# A nanobody against a Nocardia ESAT-6-like protein

The target is an ESAT-6-like protein from Nocardia.

Target sequence: MGEVEGDAAESSDSGGVVEVAPDAVRAVARLISQAGTELRSALESVSGEVKSLLESGWSGPAATRFTRGWTETRDSGAEILSALTDLAEALRRAAGVYESTEDTSTTQFNSLKL

Starting nanobody, numbered sequentially along the chain: EVQLVESGGGLVRAGGSLRLSCAASLRTDSFLISIMGWFRQDPGKEREFVAAISSSGRRTSYPDSVKGRFTISKDNARNAVYLQMNNLKPEDTAVYYCAVRAISPDTFSPKVYWGQGTQVTVSS

The two are predicted to dock like this:
Amino acid sequence: MGEVEGDAAESSDSGGVVEVAPDAVRAVARLISQAGTELRSALESVSGEVKSLLESGWSGPAATRFTRGWTETRDSGAEILSALTDLAEALRRAAGVYESTEDTSTTQFNSLKL
Amino acid sequence: EVQLVESGGGLVRAGGSLRLSCAASLRTDSFLISIMGWFRQDPGKEREFVAAISSSGRRTSYPDSVKGRFTISKDNARNAVYLQMNNLKPEDTAVYYCAVRAISPDTFSPKVYWGQGTQVTVSS
Repeated sequence: MGEVEGDAAESSDSGGVVEVAPDAVRAVARLISQAGTELRSALESVSGEVKSLLESGWSGPAATRFTRGWTETRDSGAEILSALTDLAEALRRAAGVYESTEDTSTTQFNSLKL
Repeated sequence: EVQLVESGGGLVRAGGSLRLSCAASLRTDSFLISIMGWFRQDPGKEREFVAAISSSGRRTSYPDSVKGRFTISKDNARNAVYLQMNNLKPEDTAVYYCAVRAISPDTFSPKVYWGQGTQVTVSS
């Protein structure tokens, strides 16, 4: 299939490297990154409160169940944060901002999804 | 800082089994680990992905070269990850590295942290 590199000679629209569409995609990537920052702050704040609660001497079956539930929540939050970062990177790559510098051996490791 | 300590490597005959362990020691409670796993590398070759598990334990991934023979698991309470290697072949001989993908308290972007490696040698 031929390229749509311009109608007259090869003055293709080159939309993928032209600034207009990439700026909008970069803006969305920034919003996703900001959401990740906010989620991280919330997880850290709750982690501090949970640590204080468990250090107060609370123990027994209810405390054990709570600790398990909190651990699952924190681990899932970490996975969400990682996914938000990967999504933002994918958007920046689509906008032509940069190419990934990771080697191929880590790609499958880093792409493990929720 | 994340410190990873591997153990369980050694010499085994083809067809045998080994279980690798890796303990992650976190400098602060603020590190958020999202993925744990194993890589391996022969001298002079590129590092090869071997296994990964999500921090929740819900998802795992393996390359075709080890699928069905290797099983990754984790200990939710200890930030530890294990690799059960069965039906070992001479081609599995390599230095095996533990890896975690984590977000530190000082960065937004996840990074991969590496252990120092443990030798696995499979004799024919």

All structures and binding effects here are model predictions, and experiments could show something different.

## The CDR loops and the target's helices

G37L, in CDR1, is predicted to be harmful relative to the parent, meaning the best design so far, here the starting nanobody. Gly37 only grazes the target's Phe109, and with leucine the model cannot place the binder reliably. There may be too little room for a large side chain.

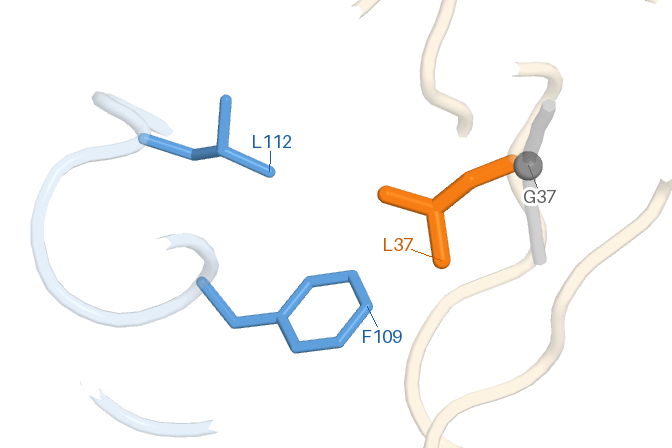
G37L beside target Phe109 and Leu112, with the old side chain in gray, the new one in orange and target residues in blue. Dashes in these pictures mark polar contacts in a single prediction; the description keeps to bonds found in a majority of the models.

S104H, in CDR3, makes the nanobody less likely to bind, by the model. Ser104 hydrogen-bonds to the target's Arg40 through its backbone, while the variant has no dependable pose. Histidine has the same backbone atoms, so its ring may crowd the site or reshape the loop.

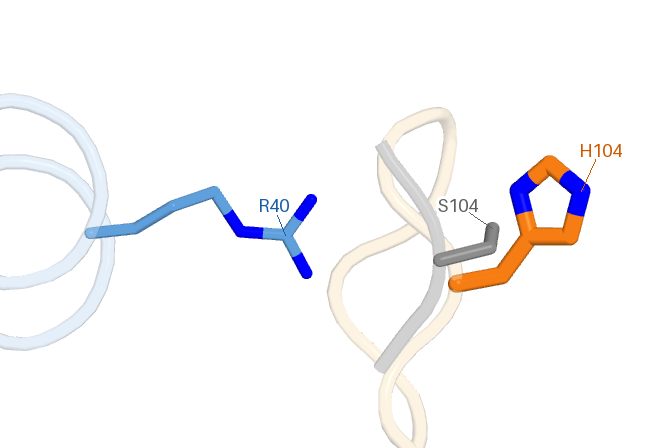
S104H beside target Arg40.

S55R+S56T+I103G is predicted to be harmful. In CDR2, Ser55 hydrogen-bonds to the target's Asp75 backbone, and both serines hydrogen-bond to its Glu79. Ile103, in CDR3, rests on target Leu81. The variant alters the polar pair and removes a hydrophobic side chain at once, and its uncertain placement cannot be traced to one substitution.

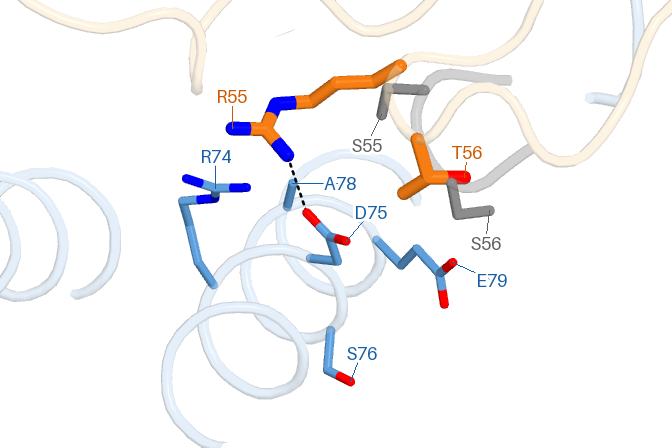
S55R+S56T near target Asp75, Ser76 and Glu79.

With D29A+A52I+S54L, binding becomes less likely, by the model. The binder's Asp29 forms a salt bridge with target Lys51, Ala52 sits against target Phe109, and Ser54 brushes target Glu79 and Leu112. No reliable complex emerges. Either the lost charge or the added bulk in CDR2 could be responsible.

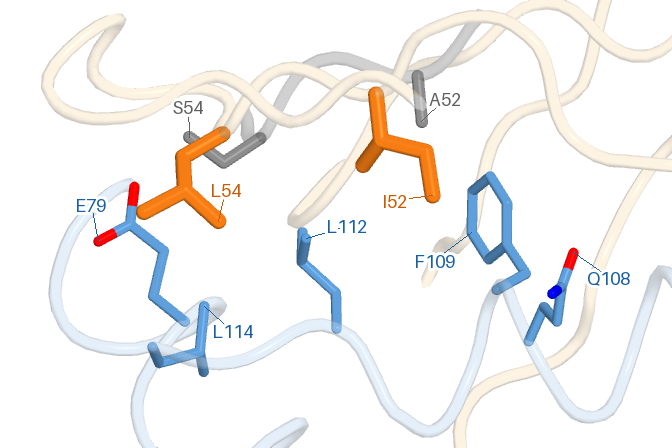
A52I+S54L near target Glu79, Phe109 and Leu112.

I35L+S55N+R59T is predicted to be very harmful. The parent's Ile35 lies against target Phe109, Asn110 and Leu112, and Ser55 bonds to target Asp75 and Glu79. Arg59 runs along the target's last residues and hydrogen-bonds to the Leu114 backbone, a reach threonine probably lacks. The pose becomes uncertain, and the three effects cannot be separated.

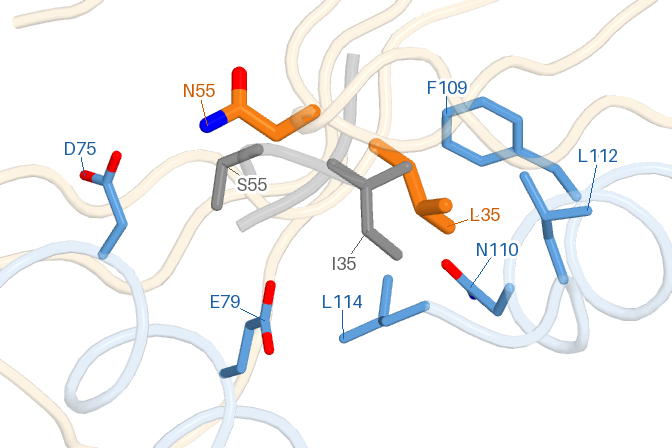
I35L+S55N near target Asp75, Glu79, Phe109 and Leu112.

The model rates I33L+S34G+V100P as less likely to bind and finds no clear placement for it. Ile33 and Ser34, in CDR1, make only glancing contact around target Ala78, as does Val100 of CDR3 with target Phe109. These contacts explain little. Glycine loosens a backbone and proline restricts it, so altered loop shape is a possibility.

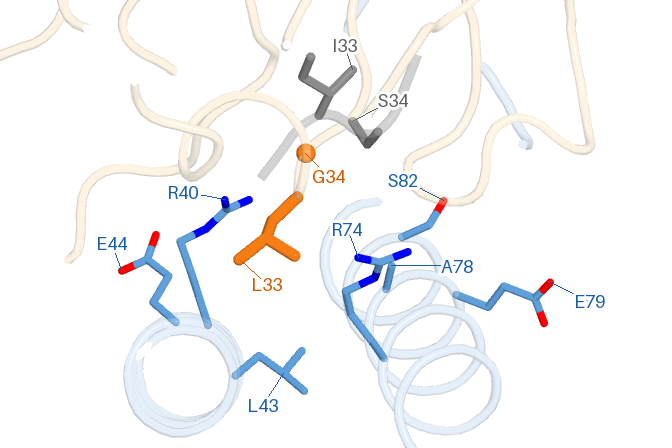
I33L+S34G near target Ala78, Glu79 and Ser82.

## The acidic residues and the C-terminal segment

S55R+S61W+P105Y is predicted to be very helpful. Arg55, in CDR2, trades serine's hydrogen bonds for a salt bridge with target Glu79, matching a positive side chain to an acidic patch. Ser61 had hydrogen-bonded to target Gln108, whereas Trp61 lays its broad ring against target Leu112 and Lys113 and bonds to the Leu112 backbone. In CDR3, Pro105 had hardly reached target Arg40, but Tyr105 lies against target Arg74 and Asp75 and hydrogen-bonds to Asp75.

The binder also shifts. Its Leu32 now meets target Asp75 and Glu79 and its Ser34 bonds to Glu79, while Ile35, Phe39 and Phe49 lose some packing. The gain belongs to the combination, and all three substitutions enter the new parent. S55R was also part of an unfavorable variant, so a substitution cannot be judged from its company alone.

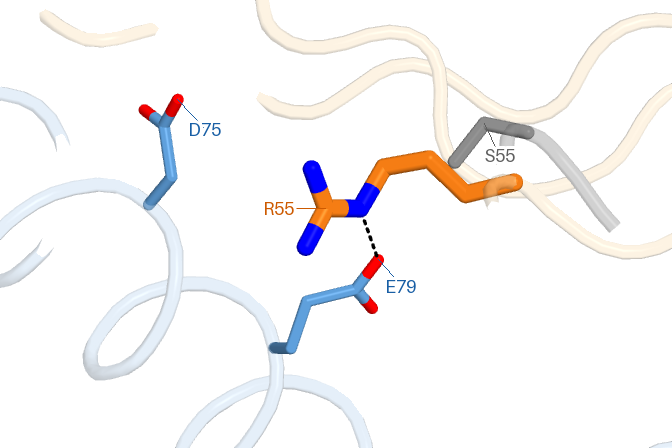
S55R near target Asp75 and Glu79, with the old binder laid onto the new pose.

R101Q+P110R, both in CDR3, makes binding much more likely, by the model. In the parent, Arg101 hydrogen-bonds to target Ser82 and forms a salt bridge with target Asp86, while Pro110 only skims Ser82. Arg110 takes over both interactions, adds a bond to the Ser82 backbone and leans on target Asn110. Gln101 lies against target Phe109 and hydrogen-bonds to Asn110.

The positive charge has in effect moved along the loop, which seems to let both positions do useful work. The binder's Ile35 also gains contact with target Lys113, although Trp114 loses a hydrogen bond to target Thr106. Both substitutions are carried forward.

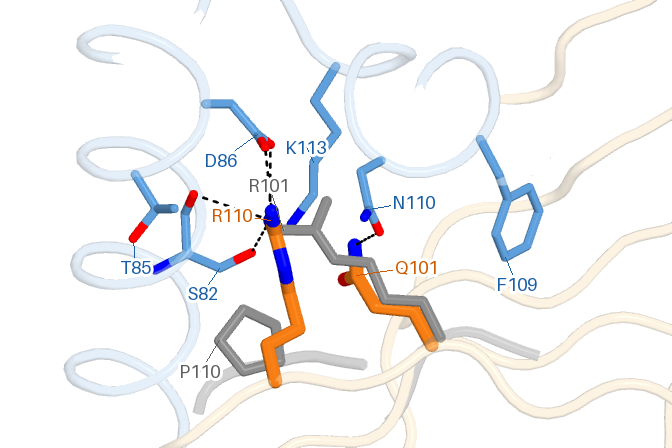
R101Q+P110R among target Ser82, Asp86, Phe109 and Asn110.

I35L, now on its own, is predicted to be helpful and joins the parent. Isoleucine contacts target Phe109, Leu112 and Lys113, and leucine keeps Phe109 and Lys113. Elsewhere, the binder's Arg59 gains a hydrogen bond to the target's Lys113 backbone and Trp114 regains its bond to Thr106, while Ser34 loses its bond to Glu79. Leucine branches farther from the backbone than isoleucine, which may let its neighbors settle better.

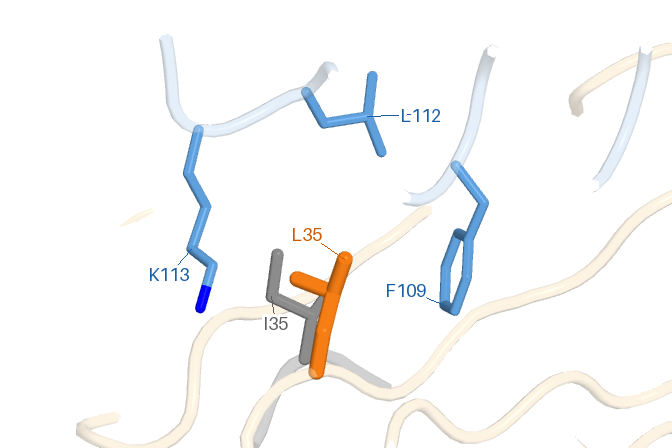
I35L beside target Phe109, Leu112 and Lys113.

## The Arg74 face and the Leu112 patch

L32G+Y105L+T107E is predicted to be very harmful. The parent's Leu32 covers target Asp75 and Glu79, Tyr105 both packs against and hydrogen-bonds to target Arg74 and Asp75, and Thr107 sits loosely by target Arg40 and Glu44. The variant cannot be placed with confidence. Glycine removes packing, leucine cannot make tyrosine's side-chain hydrogen bonds, and glutamate may be repelled by Glu44, so each could contribute.

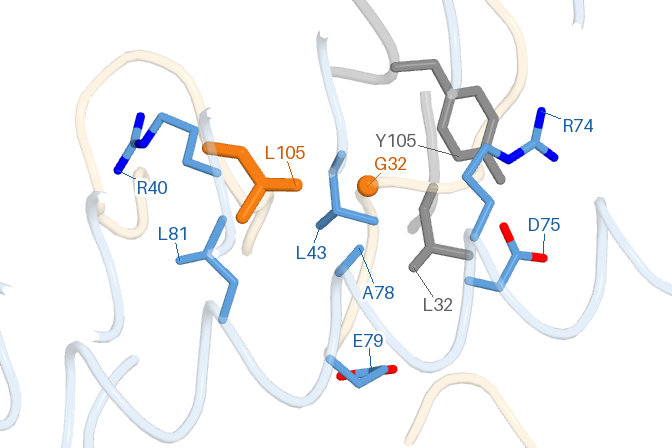
L32G+Y105L near target Arg74, Asp75 and Glu79, with the variant laid onto the parent's pose.

L35V leaves the nanobody less likely to bind, by the model. Valine still contacts target Phe109 and Lys113, and the binder's Ser34 and Arg55 even gain contacts with target Glu79, so the contacts do not explain the drop. Valine and isoleucine both branch next to the backbone and both trail leucine, which suggests that shape matters here.

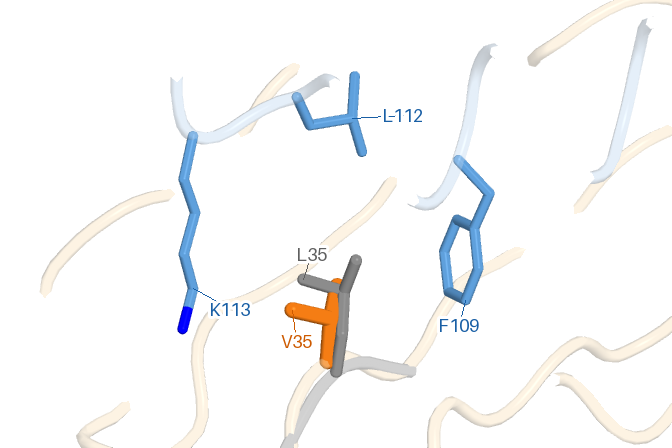
L35V beside target Phe109, Leu112 and Lys113.

For L32Y+L35W+F108D, the predicted effect is very harmful. The parent's Phe108, in CDR3, nestles among target Leu43, Glu44, Ser47, Arg74 and Ala78, bridging helical segments. Aspartate would replace that ring with a negative charge near Glu44. Meanwhile, larger rings may crowd the sites of Leu32, by target Asp75, and Leu35, by target Phe109. With no trustworthy pose, these explanations remain open.

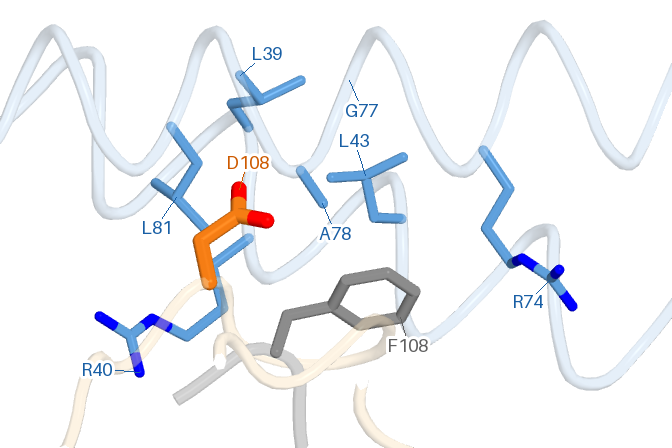
F108D near target Leu43, Arg74 and Ala78, with the variant laid onto the parent's pose.

W61S, which restores the starting residue, is predicted to be harmful. Tryptophan covers target Leu112 and Lys113 and bonds to the Leu112 backbone, whereas serine only brushes Leu112 and Leu114. The binder's Leu35 and Arg59 also exchange their contacts with target Lys113 for packing against Leu114. This single substitution shows that Trp61 contributes in its own right, probably by holding the target's C-terminal segment in place.

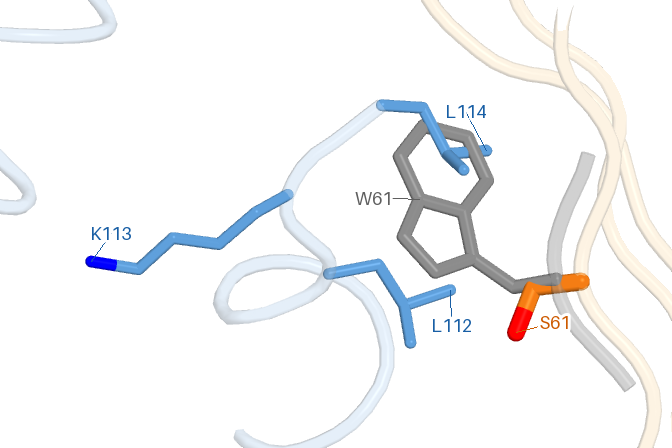
W61S beside target Leu112, Lys113 and Leu114.

## The tip of CDR3

Y105R+T107Y+F108H is much less likely to bind, by the model, and its position on the target is unresolved. Replacing Tyr105 with arginine would put a positive charge beside target Arg74, and histidine is smaller and more polar than Phe108 for the site by target Leu43 and Ala78. Tyrosine also adds bulk where Thr107 makes little contact. Any of these could matter.

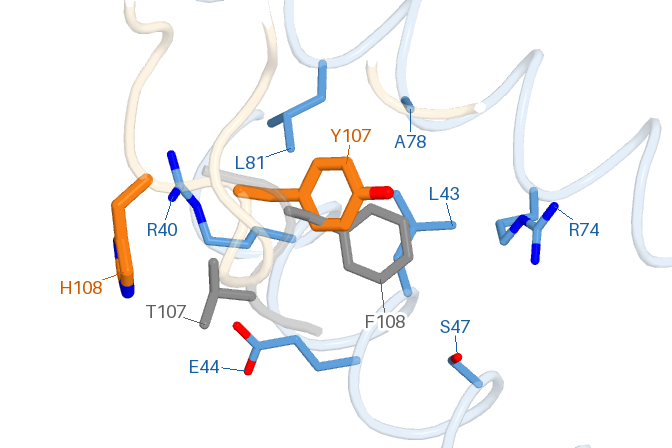
T107Y+F108H near target Arg40, Leu43, Glu44 and Arg74, with the variant laid onto the parent's pose.

S109A is predicted to be harmless, leaving binding about the same, and the parent keeps serine. Both residues make only marginal contact with target Arg40, so the hydroxyl appears dispensable.

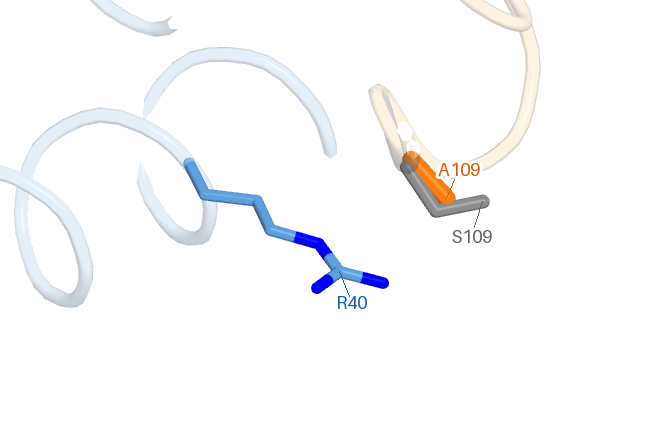
S109A beside target Arg40.

M36V+Y105I is predicted to be very harmful, and the model settles on no pose. The binder's Met36, in CDR1, scarcely meets target Phe109, while Tyr105 is closely engaged with target Arg74 and Asp75. Losing the ring and its hydroxyl is a plausible cause, but M36V could also disturb the nanobody's own packing.

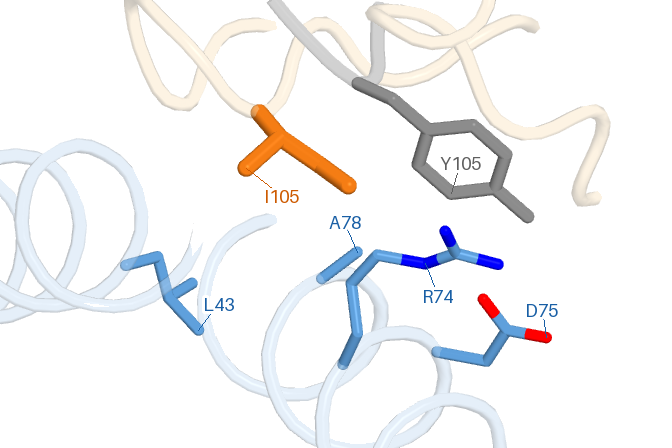
Y105I near target Arg74 and Asp75, with the variant laid onto the parent's pose.

Binding is much less likely with T107F+F108V, by the model. The aromatic ring moves from binder position 108 to 107, where threonine only grazes target Arg40 and Glu44, and the complex becomes uncertain. Valine is probably too short to span the site from target Leu43 to Ala78, though the new ring might also interfere.

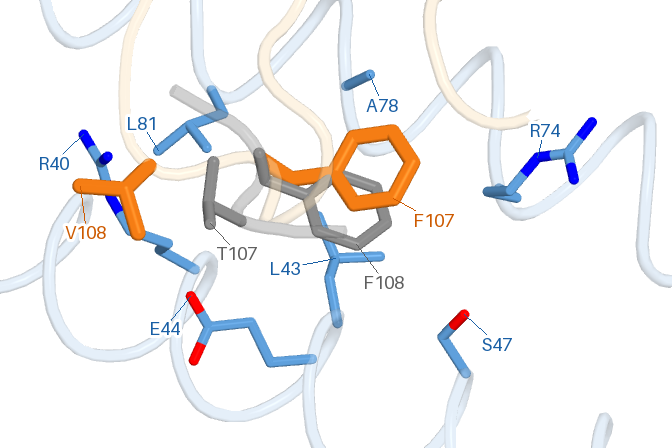
T107F+F108V near target Arg40, Leu43, Glu44 and Ala78, with the variant laid onto the parent's pose.

F108W+V112T is predicted to be harmful. Trp108 keeps phenylalanine's contacts, extends to target Arg40 and Leu81, and bonds to Arg40 through its backbone. Thr112 keeps valine's packing against target Thr106 and Phe109 and adds a hydrogen bond to Asn110. Despite these and other gains, the binder's Tyr105 loses its bond to target Arg74, Leu35 loses contact with Lys113, and Arg110 stops packing against Asn110. A larger ring or a more polar residue at 112 may disturb the wider fit, so added local contact is no guarantee of improvement.

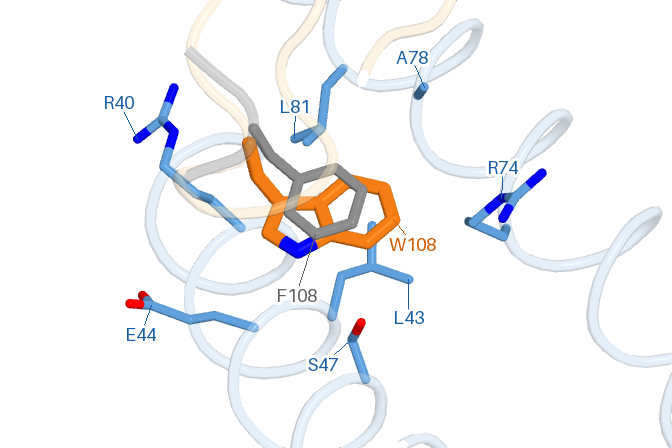
F108W among target Arg40, Leu43, Glu44, Ser47, Arg74, Ala78 and Leu81.

## The whole interface

The best design carries I35L+S55R+S61W+R101Q+P105Y+P110R. By the model, it is much more likely to bind than the starting nanobody, and its interface is predicted with confidence.

Final sequence: EVQLVESGGGLVRAGGSLRLSCAASLRTDSFLISLMGWFRQDPGKEREFVAAISRSGRRTWYPDSVKGRFTISKDNARNAVYLQMNNLKPEDTAVYYCAVQAISYDTFSRKVYWGQGTQVTVSS

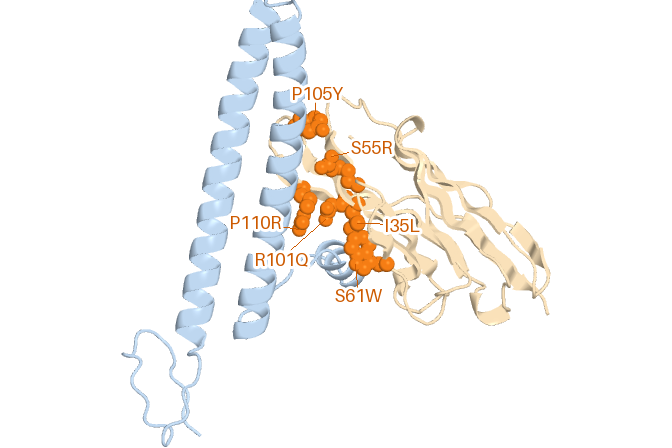
The final complex, with the target in pale blue, the binder in pale orange and side chains that differ from the start as orange spheres.

On the target's acidic helical surface, the predictions favor long, positive side chains: the binder's Arg55 at Glu79, and Arg110 at Ser82 and Asp86, with neutral Gln101 bonding to nearby Asn110. Around target Arg74 they favor aromatic rings, with Tyr105 supplying hydrogen bonds to Arg74 and Asp75 and Phe108 filling the site by Leu43 and Ala78. Evidence for these positions comes from combined substitutions.

At the target's C-terminal end, single substitutions support a large ring at binder position 61, against Leu112 and Lys113, and leucine over isoleucine or valine at 35, against Phe109. The binder's Phe39, Ala99 and Val112 complete the hydrophobic cover of Phe109, and Arg59 holds the Lys113 backbone.

The predictions argue against leucine at binder position 37 and histidine at 104, both tested on the starting design, and against shrinking Trp61. Every variant that replaces Tyr105 or Phe108 also fares worse, though always alongside other changes. Position 109 accepts either serine or alanine.